# Designing a minibinder against a Burkholderiales head decoration protein

The target is a head decoration protein from Burkholderiales, or possibly one domain of it.

Target sequence: MAYDYAKTAATAQRLLTKFGAAGTLKSQTPGAYNPATGAAAITTFSQGCTAAVFDVEQKLVDGTNVLAGDKTAYVATVNVAAPVPGHILTWQAKDYRVITVKTLAPAGMAVLYELLMRP

Starting sequence of the 64-residue, three-helix binder: SVLKELQREMRELVKTYPNDGDKLMEEFVKEVVEKGGFSEKQIRIALRPMLKALIKFVKRKAAQ

The predicted pose of the binder on its target:
Amino acid sequence: MAYDYAKTAATAQRLLTKFGAAGTLKSQTPGAYNPATGAAAITTFSQGCTAAVFDVEQKLVDGTNVLAGDKTAYVATVNVAAPVPGHILTWQAKDYRVITVKTLAPAGMAVLYELLMRP
Amino acid sequence: SVLKELQREMRELVKTYPNDGDKLMEEFVKEVVEKGGFSEKQIRIALRPMLKALIKFVKRKAAQ
Repeated sequence: MAYDYAKTAATAQRLLTKFGAAGTLKSQTPGAYNPATGAAAITTFSQGCTAAVFDVEQKLVDGTNVLAGDKTAYVATVNVAAPVPGHILTWQAKDYRVITVKTLAPAGMAVLYELLMRP
Repeated sequence: SVLKELQREMRELVKTYPNDGDKLMEEFVKEVVEKGGFSEKQIRIALRPMLKALIKFVKRKAAQ
């Protein structure tokens, strides 16, 4: 009998909703160049999410890929598109730049996003 | 310490419900909330090992 990973994704959402906090994942896309301003307009896309943010485990700090000030975020996946490196997580009134994304997605169903982030 | 107690509880729950992640989470919430005596801060500290245990559970199910 195949395991129902959608139930596990919903369980992760309930856990993060109860013990984590709401956040916002943002992406920015340059628009058309405006010669009057000399710049491209920036389009920001946002989606709500539920996350918990922790200091990175010190054993993982290596000074090159993982820095001492880095954060680990666990993000619920239900109705949330996977973030990519360069996106911003706003959580508890602080912004974090996403460095890496690990998506736990057995059988193609995302259960949890694990982000390495840098303030 | 409180963190060690919560980590032990989580490991025992993973052993008790190796095939039911929903029940695992329900029982963890019950243990933390119904027992009382844990502050919101202490529960937040235990959240990381809980999430890590969930990840291990999912990876184990995927490997079957």

The site combines a helical stretch of the target, including T8, T11, L15 and F19, with neighbouring strands bearing F54, Y74, L104 and L112. All structures and binding changes here are computed predictions, not measurements. Mutations are always in the binder, and each variant is built on and compared with the best design so far.

## The contact faces of helices 2 and 3

Problem: What is the expected binding outcome of D22I+M25I+I55V?

Solution: Probably diminished binding. Originally, D22 hydrogen-bonds to target T11, M25 rests on target T11 and L15, and I55 meets target Y74, L104 and L112. The variant has no reliable pose, so its contacts are unknown and no single mutation can be blamed.

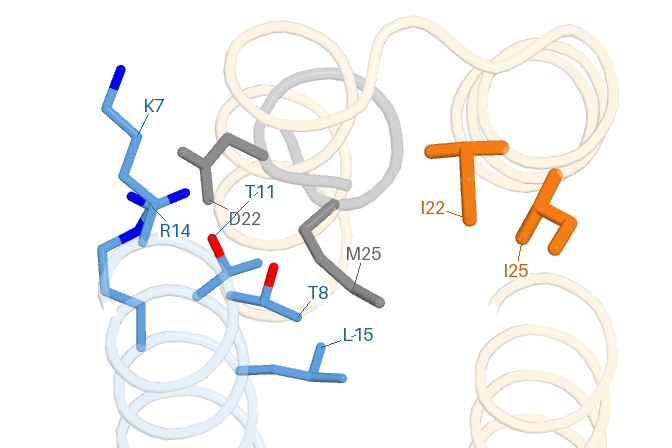
D22I and M25I near target K7, T11 and L15, overlaid on the earlier pose, with old side chains gray, new ones orange and target residues blue. Throughout, dashed lines are the polar contacts of just the one model drawn; the text counts only contacts that most of the models share.

Problem: Suppose R48N+M50E is introduced. What happens to binding?

Solution: Predicted binding decreases sharply, and the variant cannot be placed with confidence. In helix 3, R48 had touched target F54 and paired with target E57, while M50 covered target L15. A charge beside that leucine is plausibly costly, but the mutations are not separated.

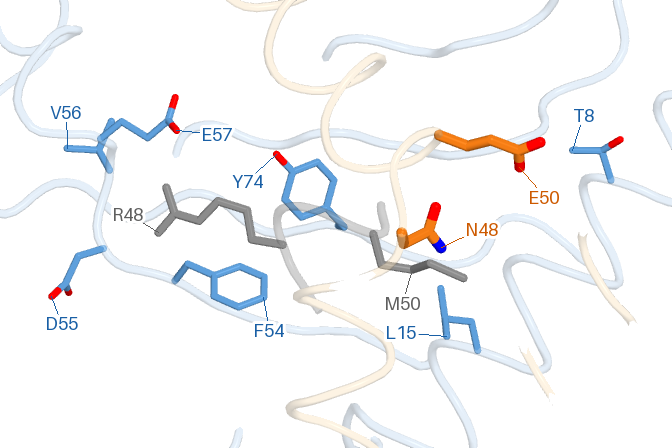
R48N and M50E near target L15, F54 and E57, overlaid on the earlier pose.

Problem: Should E31K+I43K be avoided?

Solution: No, it boosts predicted binding and is carried forward. Position 31 in helix 2 has no stable contact either way, and K43 in helix 3 only grazes target F19, where isoleucine had packed. Binder F28 now reaches F19, and D22 replaces E26 as the partner of target R14. The benefit may lie in this rearrangement.

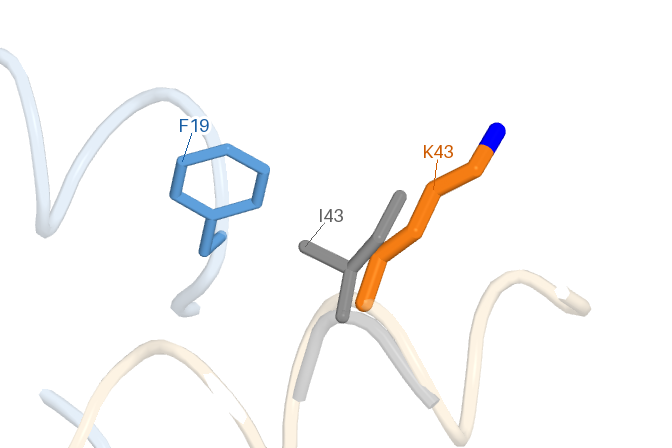
I43K beside target F19.

Problem: How is binding expected to respond to N19S+M25L+K61Y?

Solution: It probably weakens. Binder N19, in a loop, hydrogen-bonds to target Y3 and T8, whereas serine makes no lasting contact. L25 touches only target T11, giving up methionine's reach across R14, L15, K18 and F19. Y61 keeps target Y3 but loses Y5. Any of these losses could matter.

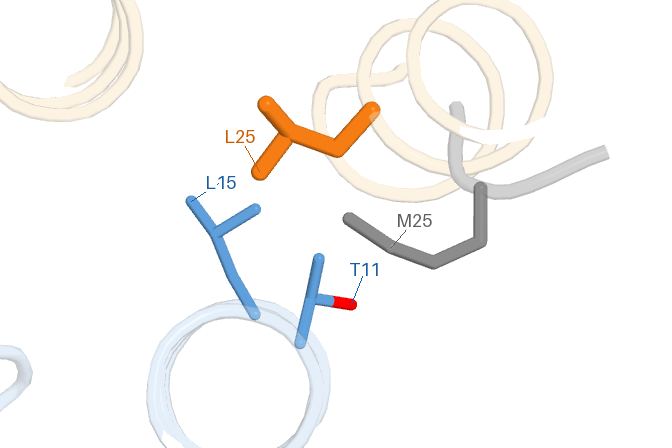
M25L near target T11 and L15, with the old binder overlaid on the new pose.

## Helix 1 and the rim of the interface

Problem: What happens to binding if T16I is introduced?

Solution: Predicted binding increases, and T16I stays. Neither residue at this helix 1 position is in steady contact with the target, so contacts offer no explanation. Isoleucine may help the binder's own packing.

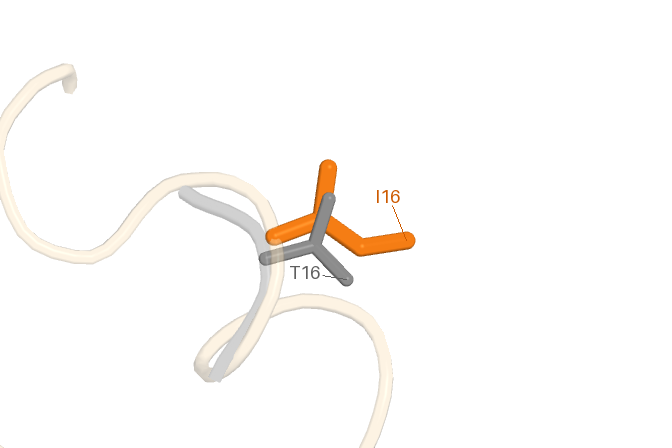
T16I, with no target residue close enough to draw.

Problem: Should V14D be avoided?

Solution: Yes, predicted binding drops. This helix 1 position also stays off the target, although contacts shift around the following loop. Aspartate is charged and a poor helix former, so the cost may be structural.

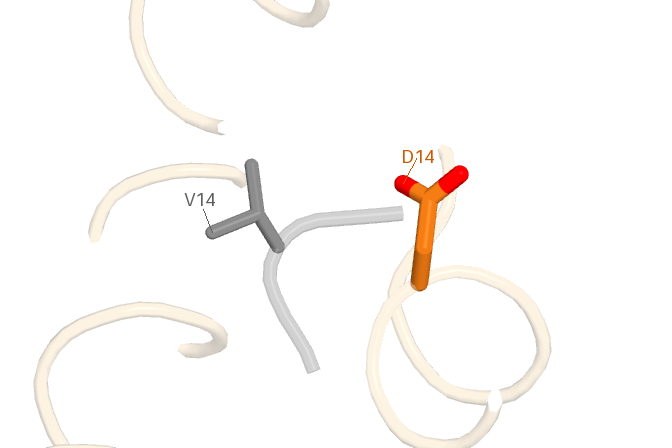
V14D, with the old binder overlaid on the new pose and no target residue nearby.

Problem: What is the expected binding outcome of E34D?

Solution: Probably diminished binding. E34 in helix 2 has no regular partner, while the shorter aspartate forms a salt bridge with target K18. Binder P18 and N19 lose contacts meanwhile. The cause is unclear, but a new salt bridge evidently does not guarantee a better prediction.

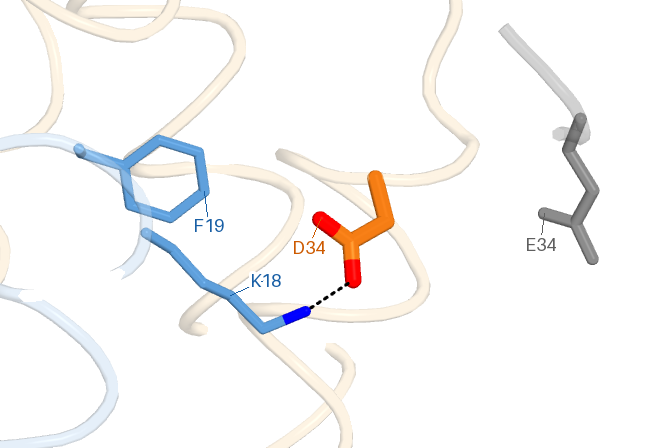
E34D near target K18 and F19, with the old binder overlaid on the new pose.

## The middle of helix 3 and the start of helix 2

Problem: Suppose L54F+I55Y is introduced. What happens to binding?

Solution: Predicted binding falls steeply. F54 keeps leucine's contacts with target T8 and A12 but trades T11 for V111. Y55 retains only target L104, losing Y74 and L112. Two adjacent rings may be too bulky for this surface.

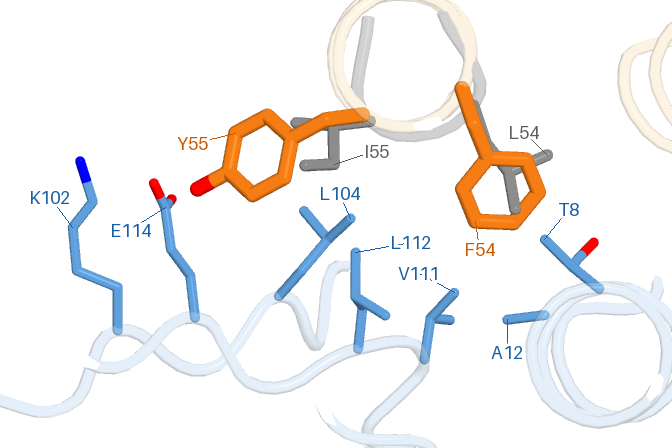
L54F and I55Y among target T8, A12, L104, V111 and L112.

Problem: Should L47V+M50H be avoided?

Solution: Yes, predicted binding drops greatly. L47 spans target L15, F19 and F54, and the shorter valine misses F54. H50 keeps target L15 but loses methionine's contact with F19. Together they probably leave this hydrophobic patch less well covered.

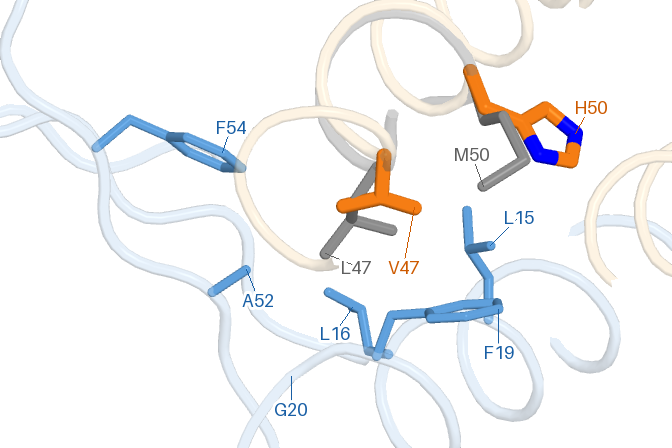
L47V and M50H facing target L15, F19 and F54.

Problem: What binding outcome is expected from G21H+M50F+I55F?

Solution: Probably much weaker binding. H21, early in helix 2, loses glycine's backbone hydrogen bond to target T11, and F50 loses target F19. F55 gives up target Y74 while reaching the charged K102 and E114. All three add bulk, so poor fit is a reasonable guess.

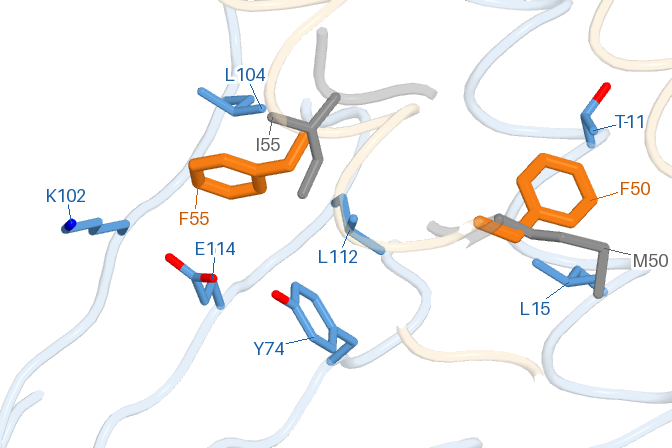
I55F and M50F near target L15, Y74, K102, L104, L112 and E114.

Problem: What happens to binding with R11K+G21A+E34D?

Solution: Predicted binding increases, and all three are kept. Position 11 in helix 1 remains off the target, A21 loses the backbone bond to target T11, and D34 just brushes target K18. Binder D22 gains a salt bridge to target K7 and a hydrogen bond to T11, which may explain the gain.

E34D was unfavorable alone, so context matters. The loop contacts of binder P18 and N19 disappear here too, suggesting that their loss does not by itself explain the earlier setbacks.

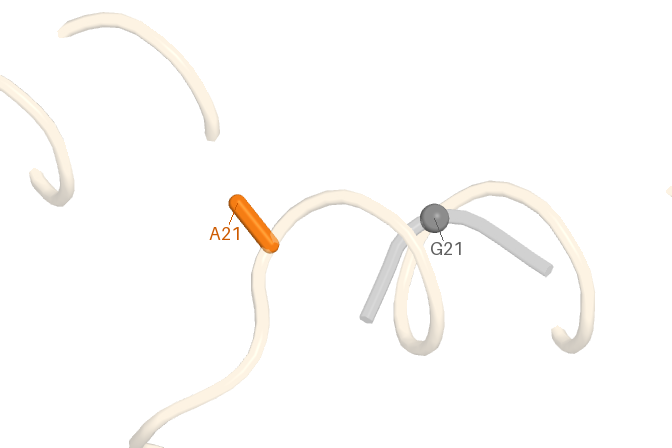
G21A, with the old binder overlaid on the new pose and no target residue nearby.

Problem: Should D22Q+I55L be avoided?

Solution: Yes, predicted binding drops sharply. Neutral Q22 still touches target K7 but loses both the salt bridge and the bond to T11. L55 keeps target L104 and L112 and adds Y74. The missing polar links are plausible culprits, though leucine's different shape may contribute.

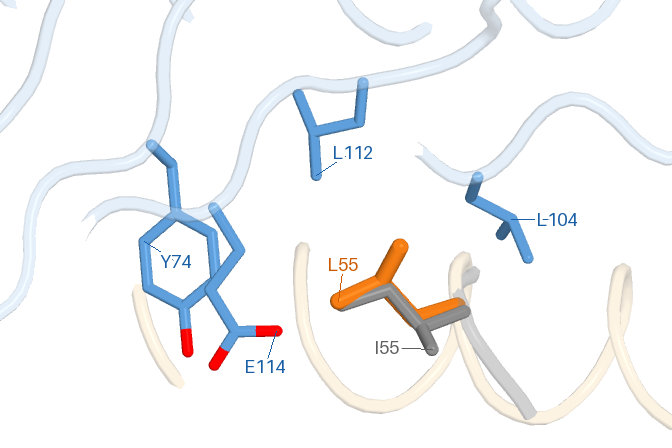
I55L among target Y74, L104, L112 and E114.

Problem: What is the expected binding outcome of L51T+I55F+A62H?

Solution: Probably diminished binding. The smaller, polar T51 keeps target Y74 and L112 but loses L16. F55 again extends to target K102 and E114, while H62 preserves alanine's contacts with target Y5 and P106. Binder K52 loses its salt bridge to target E57, hinting that helix 3 sits less well.

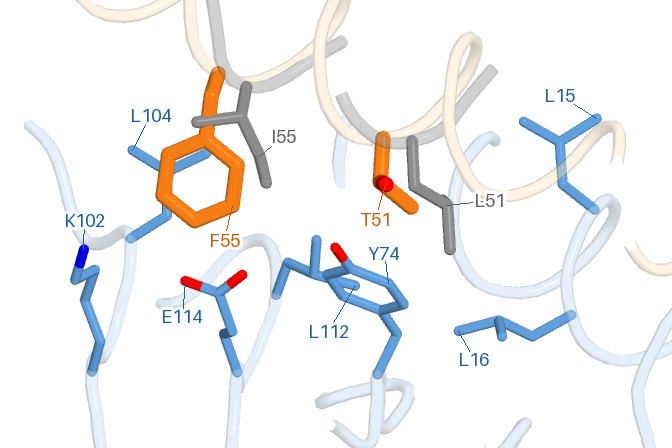
I55F and L51T near target L16, Y74, K102, L112 and E114.

## Along helix 3 and around target F19 and F54

Problem: Suppose R44I+F57V+A62L is introduced. What happens to binding?

Solution: Predicted binding decreases greatly. R44 hydrogen-bonds to the backbone of target F19 and lies against W91, and isoleucine does neither. V57 scarcely reaches target Y3, where phenylalanine had packed. L62 keeps target P106 but loses the backbone bond to Y5. Both ends of the helix appear to loosen.

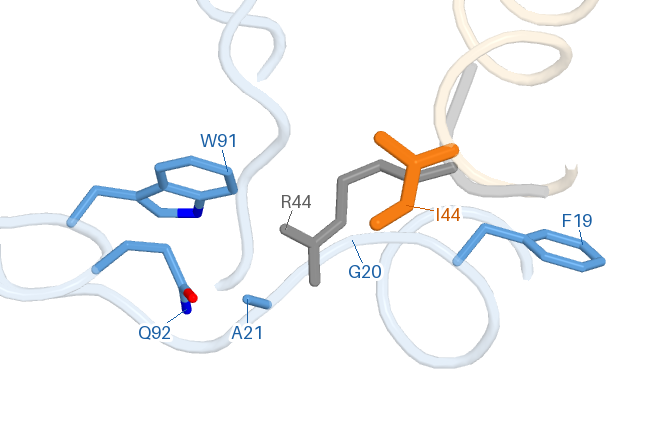
R44I near target F19, G20 and W91.

Problem: Should L54K be avoided?

Solution: Yes, predicted binding drops steeply. Lysine retains leucine's contacts with target T8 and A12 and even adds a hydrogen bond to the T8 backbone. That probably cannot repay the cost of placing a charge in a snug, uncharged spot.

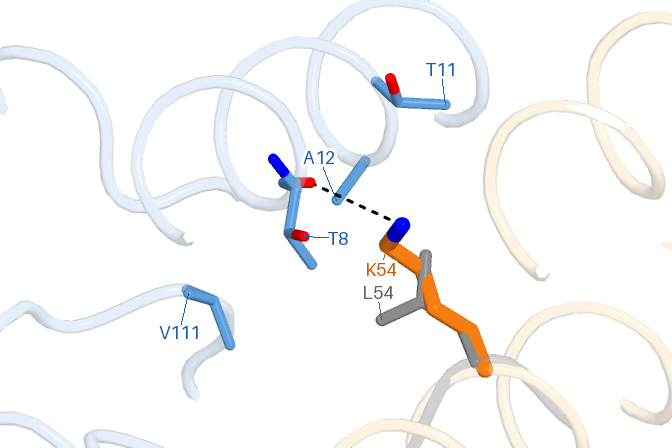
L54K beside target T8, T11, A12 and V111.

Problem: How is K59V expected to affect binding?

Solution: It probably weakens binding greatly. K59 lies against target L104, which valine hardly reaches. Lysine's long carbon chain seems to provide useful packing, and valine is also less suited to a helix.

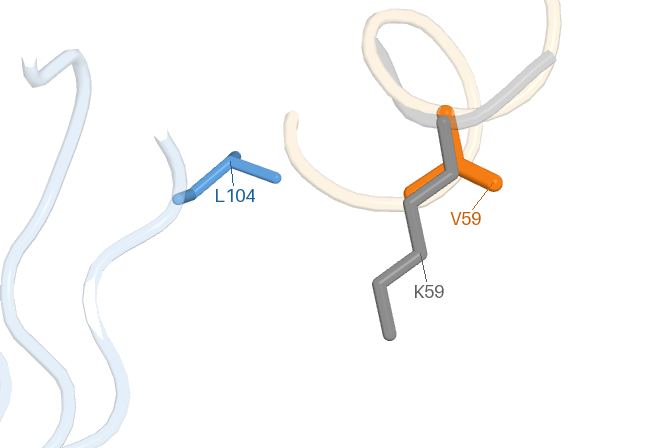
K59V beside target L104.

Problem: What happens to binding if V29T is introduced?

Solution: Predicted binding stays about the same, and V29 is retained. Threonine has nearly valine's shape and keeps the same helix 2 contacts with target K18 and F19, so this position appears to tolerate a hydroxyl.

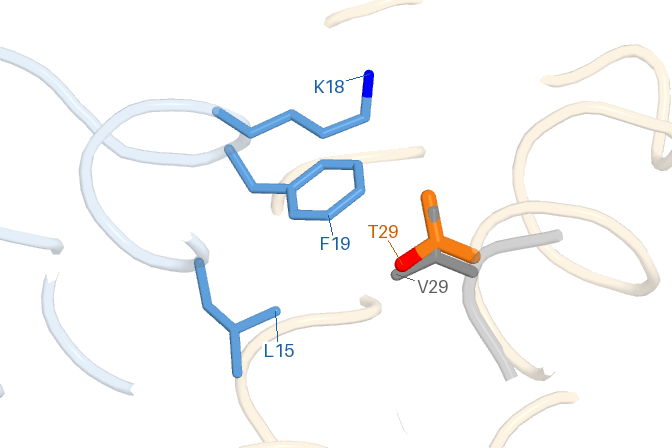
V29T near target L15, K18 and F19.

Problem: Should R48L be avoided?

Solution: No, it boosts predicted binding and is carried forward. Leucine gives up arginine's hydrogen bond to the backbone of target D55 but still packs against target F54, which binder R44 now touches too. A nonpolar side chain probably suits this ring better than arginine or the asparagine tried earlier with M50E.

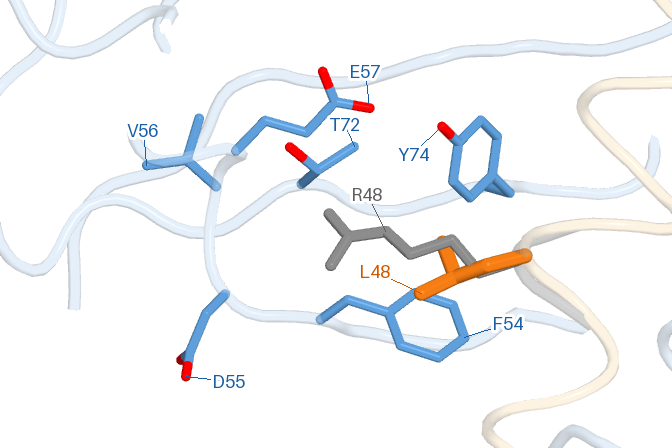
R48L near target F54, D55 and E57.

Problem: What is the expected binding outcome of I45F?

Solution: Probably unchanged binding, so I45 stays. Phenylalanine packs against target F54, which isoleucine only skims. The extra contact may add little because binder R44, L47 and L48 already cover that ring.

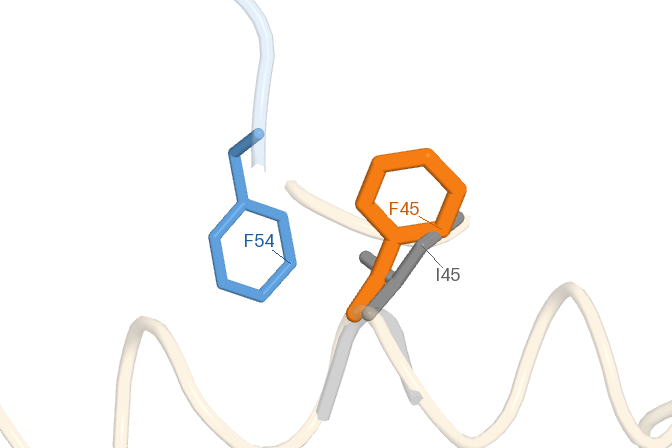
I45F beside target F54.

## What this target wants from a binder

The best design carries R11K+T16I+G21A+E31K+E34D+I43K+R48L. It has a confidently modelled interface and is predicted to bind far better than the starting design.

Final sequence: SVLKELQREMKELVKIYPNDADKLMEEFVKKVVDKGGFSEKQKRIALLPMLKALIKFVKRKAAQ

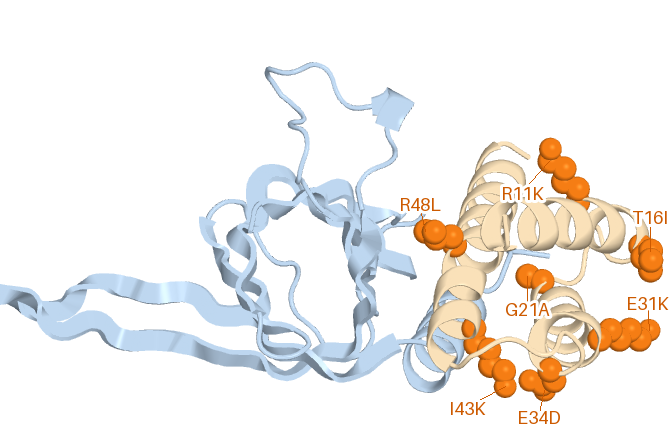
The final complex, with the target pale blue, the binder pale orange and the side chains that differ from the start as orange spheres.

The predictions favor an interface carried by helix 3, with aliphatic side chains at its center. Binder L47, L48 and M50 cover the patch formed by target L15, L16, F19 and F54, supported by M25 and V29 from helix 2. Binder L51 meets target Y74, L54 fits against target T8 and A12, and I55, V58 and the long chain of K59 gather around target L104.

Around this core, the predictions favor keeping binder D22 for target K7 and T11, R44 for the target F19 backbone and W91, and K52 for target E57. Binder F57 and a small residue at 62 complete the contact with target Y3, Y5 and P106.

The clearest things to avoid, each tested alone, are lysine at binder position 54, valine at 59 and aspartate at 14. Every replacement of M50 or I55, including aromatic ones, also fares worse, though always alongside other mutations. Extra contacts do not reliably improve the prediction, while positions off the interface, such as 16, can.